Mutational analysis of a minibinder against a DUF4286 family protein

The site on this DUF4286 family protein from Bacteroidota posed a mixed chemical problem. Its β-strands presented hydrophobic side chains and backbone hydrogen-bonding groups among polar and charged residues, so a binder had to cover nonpolar surface while compensating the polar groups it removed from water.

Target sequence: MPVVYNVTIIIDHSVHDEWVDWMKNEHIPEVMATGKFTSWKMLRIIEDHNPDGLTYAIQYQAPDMEAYLTYQNECAPALQQDAQNKFGGLFGAFRTCMEVIEESHSS

Starting 93-residue minibinder: MEPEARRVEEDGEAYYVVEDERGREFIFYVPDPPLLGDEDRIYNRFISLLRQFAELYSNATAYGEVEMSWRDKDGELVTLPKLPVRMEPLRRR

Predicted starting complex, target first:
């Protein structure tokens, strides 16, 4: 059963553009390079009333729970440390894992 | 500022009740963040993160973890331990 690893990030306004570029061009590619996820999506919350920053969701799909748990146990600490090294103090994160019950794709 | 969240303590166990933009209330079972001498902005950022989670996942029990950090008065990065979180809609009154 595929799973979605969702990371919700509130990023401080002062570093928003730098963080978006870093996410797209460095961090997400490094997460994908682990080989544990098959796709990703980066979403901005449209009606965001958070005074502390702007809110994004980054969703990575794994083929099963084993791939996700392997990522969490073997890869995630270093990748999360990279985020803290560069943007620590300027973001908060909420992470959850969800099972894909059903989906469809239009062509 | 904001009466958007309250901490409740019952039977030696604590939880947060967080209100979303529509006035719906959610229970968050999460350890208290360590407060190291400690600023309202850090607590408010924690509550804001919980509220955004509630707004995204509002109709289900959800599990996850919270991570946040700040720089103290000396410029040193302080990171919370990752805090396990369980959220559920507040069912009753």
């Amino acid at each position: 059963m595929p799973v979605v690893y969702n990371v919700t990030i509130i990023i401080d306004h002062s570093v928003h553009d730098e963080w978006v570029d870093w996410m797209k061009n460095e961090h997400i590619p490094e997460v994908m390079a682990t080989g544990k996820f098959t796709s990703w999506k980066m979403l901005r919350i449209i009606e965001d009333h958070n005074p502390d920053g702007l809110t994004y969701a980054i969703q990575y799909q794994a083929p099963d729970m084993e791939a996700y748990l392997t990522y969490q146990n073997e890869c995630a600490p270093a990748l999360q440390q990279d985020a803290q090294n560069k943007f620590g103090g300027l973001f908060g994160a909420f992470r959850t894992c969800m099972e894909v019950i059903e989906e469809s794709h239009s062509s | 500022m904001e009466p958007e969240a309250r901490r409740v303590e019952e039977d030696g166990e604590a939880y947060y009740v967080v209100e979303d933009e529509r006035g719906r209330e959610f229970i968050f079972y999460v350890p208290d963040p360590p407060l190291l001498g400690d600023e309202d902005r850090i607590y408010n950022r924690f509550i804001s993160l919980l509220r955004q989670f509630a707004e995204l996942y509002s109709n289900a029990t959800a599990y996850g973890e919270v991570e946040m950090s700040w720089r103290d008065k000396d410029g040193e990065l302080v990171t919370l331990p990752k805090l396990p979180v369980r959220m559920e809609p507040l069912r009753r009154r």

All structures and changes in binding described here were computed predictions, and none was confirmed by experiment.

In the starting model, binder helix 1 placed Leu49 against target Ile10, Gly92 and Ala93, and Phe53 against target Phe94 and Thr96. Binder strand 4 ran alongside the target strand containing Ala93 and Arg95, joined to it by backbone hydrogen bonds. Each round mutated the best design so far, termed the incumbent. Mutations were always combined, so explanations involving individual residues are inferences.

In round 1, following G64D/L77D, the binder was predicted to bind more weakly. Binder Gly64 in strand 4 had grazed target Phe94, Arg95 and Thr96, while Leu77 in strand 5 had rested against target Gln84 and Gly88. The variant could not be placed reliably. Carboxylates may have crowded the paired strands and removed useful nonpolar contact, and the starting design was retained.

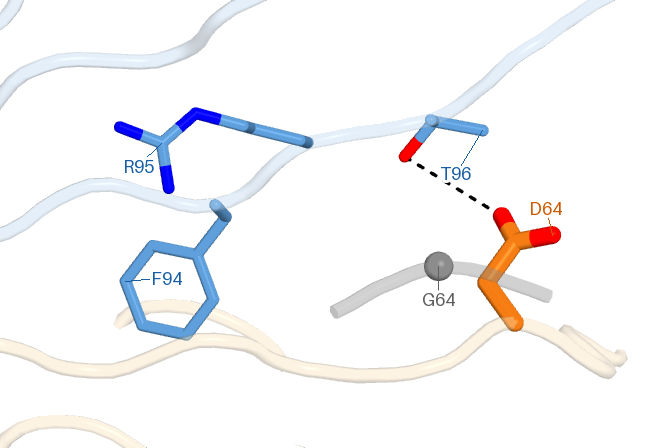
Binder G64D beside target Phe94, Arg95 and Thr96, with the old side chain gray, the new one orange and target residues blue. Only one of the repeated predictions is pictured each time, with dashes for its possible hydrogen bonds; a bond that most other predictions lack is treated as absent in the text.

Upon F53W/Y63I/K82I/V85D in round 2, the complex was predicted to form less readily. Binder Phe53 and Val85 had both contacted target Phe94, the Tyr63 backbone had bonded to target Thr96, and Lys82 had hydrogen-bonded to target Gln80. No dependable arrangement emerged for the variant, which was discarded. A charge beside the target's aromatic ring was one plausible cost.

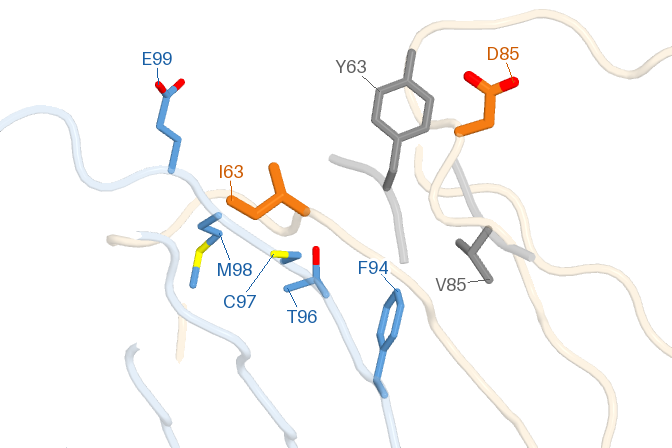
Binder Y63I and V85D, superimposed on the earlier pose, near target Phe94, Thr96 and Met98.

The E21S/F53Q mutations of round 3 boosted predicted affinity and were carried forward. In helix 1, binder Gln53 kept the contact with target Phe94, gave up Thr96 and hydrogen-bonded to Thr8, suggesting that an amide suited this boundary between aromatic and hydroxyl groups. Binder loop residue 21 remained in marginal contact with target His49. Elsewhere, binder Phe28 and Leu50 came against target Phe94, although Tyr63 lost its backbone bond.

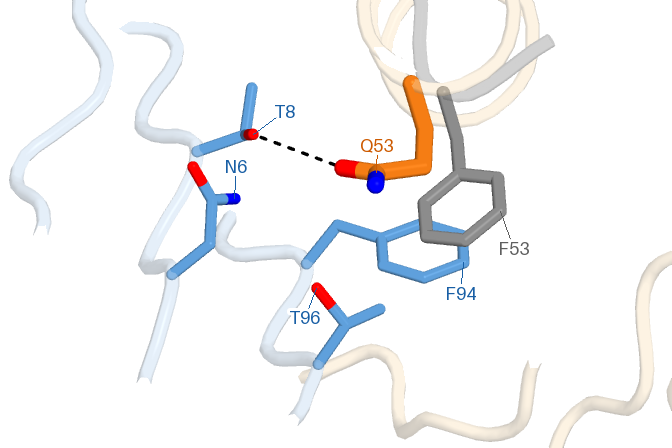
Binder F53Q with target Asn6, Thr8, Phe94 and Thr96.

In round 4, R45L/Y63P was a predicted loser for binding and was not kept. Binder residue 45 in helix 1 moved from target Phe91 to Ile10, and Pro63 restored the backbone bond to target Thr96. Binder Arg41 gained a salt bridge to target Asp12, but Gln52 lost its hydrogen bond to target Asp48 and Leu56 left target Thr8. These mixed changes did not clearly explain the loss.

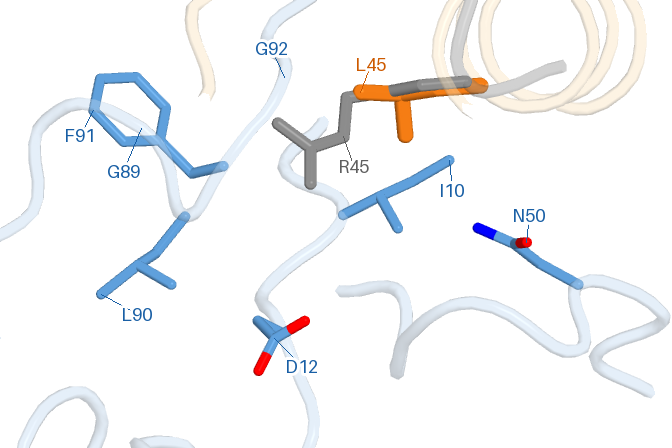
Binder R45L near target Ile10, Asp12 and Phe91.

Given E2R/R45M/A62L in round 5, predicted binding rose, and the variant became the incumbent. Binder Ala62 in strand 4 had made no persistent contact, whereas the longer Leu62 reached target Phe94 and Thr96, and the neighbouring Tyr63 regained its backbone bond. Binder Met45 only brushed the target where arginine had lain against target Phe91, and residue 2 stayed clear. Added nonpolar burial may have outweighed the loss of the binder Phe28 contact and of hydrogen bonds from Gln52 and Gln53.

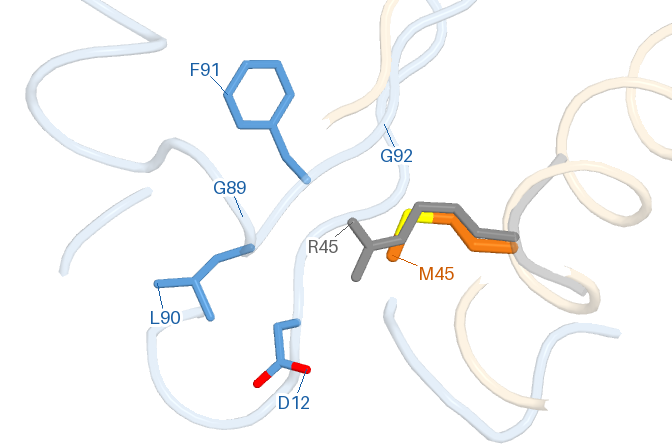
Binder R45M near target Gly89, Phe91 and Gly92.

Introduced into the incumbent in round 6, M1R/D40S/Y63D/T79V produced a gain in predicted binding and was adopted. In binder strand 5, exchanging the Thr79 hydroxyl for a methyl group turned a glancing contact with target Gln84 into packing. Binder Asp63 preserved the backbone bond to target Thr96, and positions 1 and 40 remained off the interface. Val79 offered the most visible explanation, although its effect was not isolated.

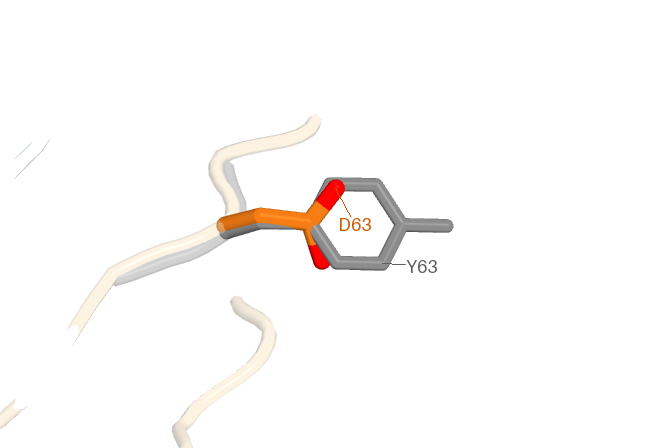
Binder Y63D, with no target residue close enough to be drawn.

Following I47L/E55D in round 7, the binder was predicted to bind far more weakly, and the round 6 design stood. In binder helix 1, residue 47 had no lasting target contact in either form, and shortening Glu55 removed a faint contact with target His49. Binder Ser21 also lost its packing against that histidine and Leu50 left target Phe94, while Glu65 gained a salt bridge to target Arg95. The helix may have shifted, but the direct contacts did not account for so large a loss.

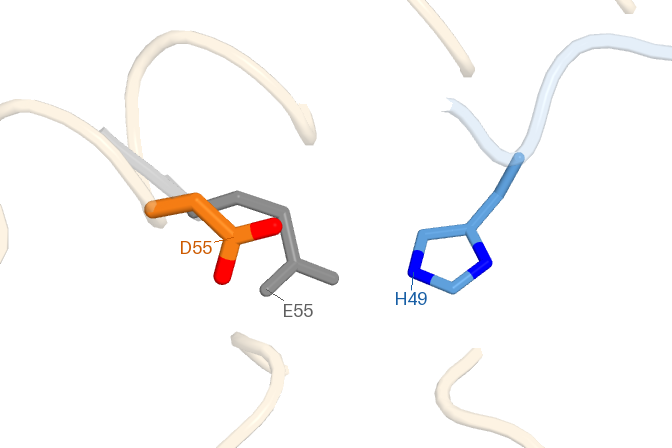
Binder E55D beside target His49.

Upon R41S/S48P/V79I in round 8, the complex was expected to form far less readily, and the variant was rejected. Binder residues 48 and 79 still met target Asn50 and Gln84, respectively. Binder Ser41 lacked the arginine's slight contacts with target Asp12 and Gly89, and Leu56 separated from target Ile45. Proline has no backbone amide hydrogen and may have distorted helix 1 despite keeping its local contact.

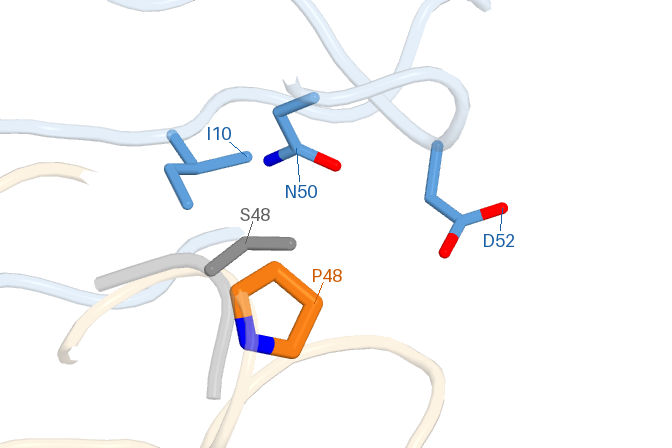
Binder S48P with target Ile10, Asn50 and Asp52.

The L50V/Y57T/E67F/S69T mutations of round 9 severely compromised predicted affinity and were dropped. Binder Leu50 and Tyr57 had covered target Phe94 and Met98. In strand 4, Glu67 had formed a salt bridge with target Arg95, and both it and Ser69 had hydrogen-bonded to target Gln84. The variant had no reliable binding geometry, but phenylalanine could not supply the carboxylate's polar interactions, and the shorter side chains probably covered less hydrophobic surface.

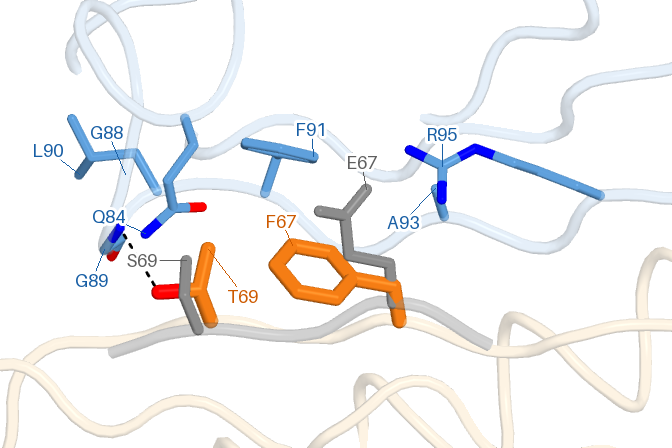
Binder S69T and E67F with target Gln84, Gly89, Ala93 and Arg95.

In round 10, S21Q/L50I/Q52Y/D63L was a loser for predicted binding by a wide margin, leaving the incumbent in place. Binder Tyr52 kept the glutamine's contact with target Thr55, reached Ile45 and hydrogen-bonded to Asp48 and the His49 backbone. However, binder Ile50 lost target Phe94, and Leu63 lost the backbone bond to target Thr96. The additions, including binder Leu49 against target Phe94, apparently did not compensate.

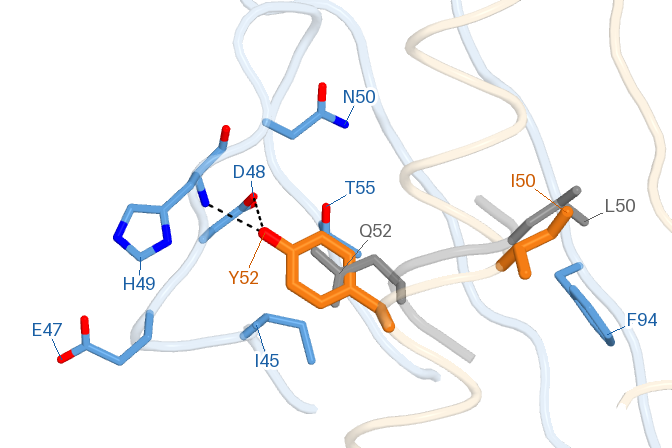
Binder Q52Y and L50I with target Ile45, Asp48, His49, Thr55 and Phe94.

Given L62P/V66T in round 11, predicted binding dropped sharply, and neither mutation was kept. Binder Leu62 and Val66 had both projected from strand 4 onto target Phe94, and the variant could not be positioned with confidence. Proline may have disrupted the strand, while threonine would have brought a hydroxyl into a nonpolar contact.

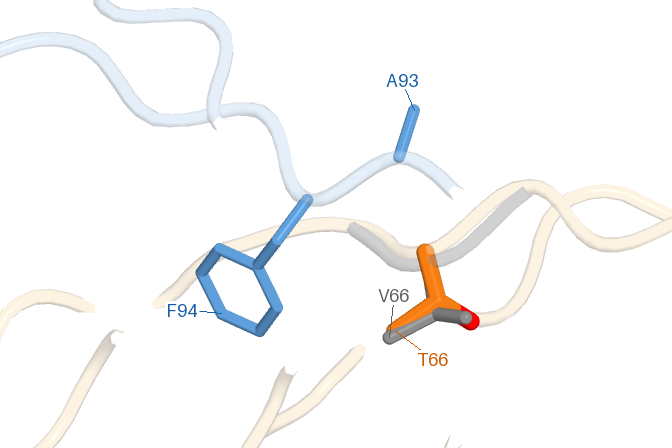
Binder V66T beside target Ala93 and Phe94.

Introduced into the incumbent in round 12, S48T/Q53E produced a large loss in predicted binding and was set aside. Binder Thr48 added target Ile10 to its Asn50 contact, and binder Glu53 hydrogen-bonded to target Thr8 while remaining against Phe94. The contacts alone did not explain the result. Desolvating a carboxylate beside an aromatic ring, or placing a β-branched residue in the helix, may have cost more than they returned.

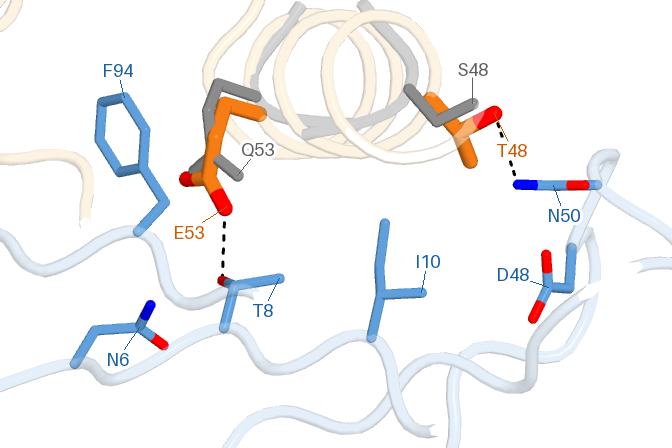
Binder S48T and Q53E with target Thr8, Ile10, Asn50 and Phe94.

Following V66L/S69Y in round 13, modelled binding was far weaker, and the incumbent was unchanged. Binder Val66 had lain against target Phe94, and the small Ser69 had hydrogen-bonded to target Gln84 and the Gly89 backbone. No trustworthy model of the new complex was obtained. The larger side chains may have prevented strand 4 from approaching closely enough to pair.

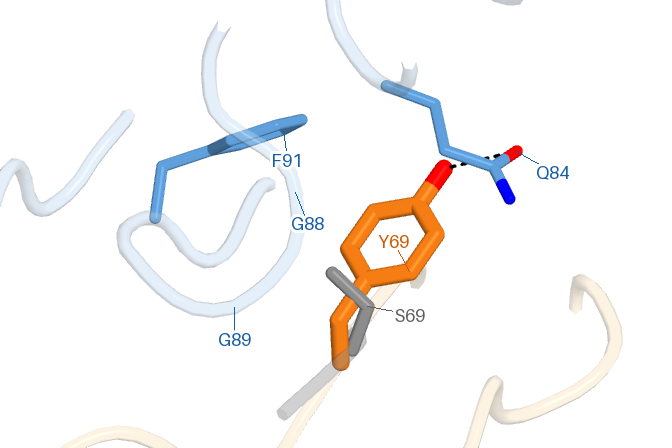
Binder S69Y with target Gln84, Gly88, Gly89 and Phe91.

Upon N44K/Q52Y/E67W/S69T in round 14, the complex was predicted to form much less readily, so the round 6 design remained. Binder Trp67 kept the backbone pairing with target Ala93 and lay against Gln80 and Arg95, but the glutamate's salt bridge disappeared, as did hydrogen bonds from positions 67 and 69 to target Gln84. Binder Lys44 stayed peripheral. Binder Tyr52 and Thr69 made new hydrogen bonds and Glu65 formed a salt bridge with target Arg95, yet these seemed poor substitutes for the original polar network.

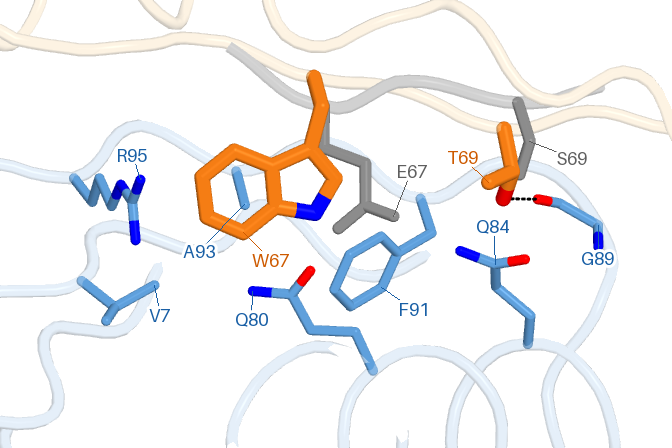
Binder E67W and S69T with target Gln80, Gln84, Phe91, Ala93 and Arg95.

The L83I/R92L mutations of round 15 boosted predicted affinity and gave a new incumbent. Neither binder position, in strand 6 and a loop respectively, contacted the target consistently before or after. Binder Met45 settled against target Ile10 and Gly92, while Glu67 lost packing against target Arg95 but kept the salt bridge. The benefit was presumably indirect, and its origin was unclear.

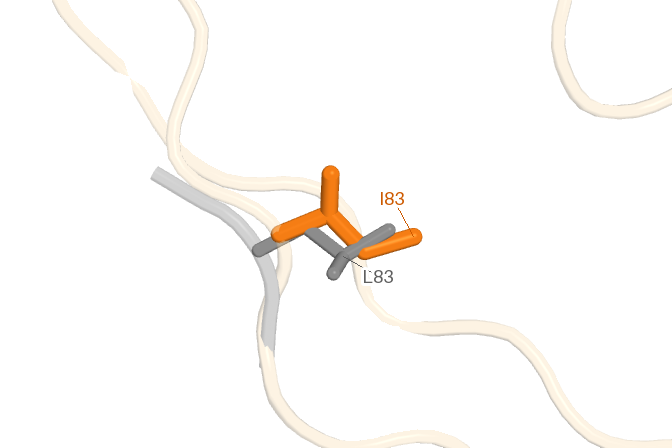
Binder L83I, with no target residue near enough to be shown.

In round 16, Q53M/V79T was a predicted loser for binding and was not adopted. Binder Met53 retained target Phe94 and added contact with Thr8, whereas returning binder residue 79 to threonine loosened its contact with target Gln84. This agreed with a preference for valine inferred from round 6, although loss of the Gln53 amide could also have contributed.

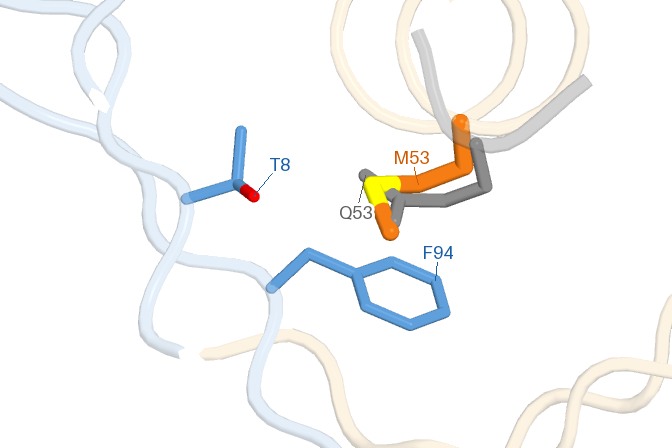
Binder Q53M with target Thr8 and Phe94.

The best design overall came from round 15. It carried M1R/E2R/E21S/D40S/R45M/F53Q/A62L/Y63D/T79V/L83I/R92L and was predicted to bind far better than the starting design.

Final sequence: RRPEARRVEEDGEAYYVVEDSRGREFIFYVPDPPLLGDESRIYNMFISLLRQQAELYSNATLDGEVEMSWRDKDGELVVLPKIPVRMEPLRLR

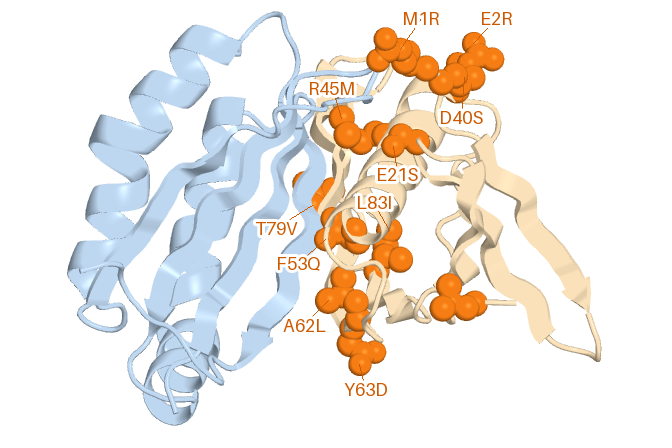
The final complex, with the target pale blue, the binder pale orange and side chains that differ from the start shown as orange spheres.

Overall, the predictions favored a binder that surrounded target Phe94 with aliphatic side chains, namely Leu50, Leu62, Val66 and Val85, together with a neutral Gln53. Binder Met45 and Leu49 supplied nonpolar cover for target Ile10 and Gly92, as did binder Leu77 and Val79 for target Gly88 and Gln84. The favored designs also bonded the backbone of binder residues 63, 65 and 67 to the target strand, with a glutamate at 67 for target Arg95 and Gln84 and a small serine at 69 for target Gln84 and Gly89.

The predictions disfavored combinations that put acidic residues at binder positions 53, 64, 77 or 85, proline in helix 1 or strand 4, β-branched residues at 48 or 50, aromatic residues at 52 or 67, or replacements at 66 or 69. No mutation was tested alone, but preserving the hydrophobic cluster, the strand pairing and the adjoining polar network generally served predicted binding better than adding contacts around them.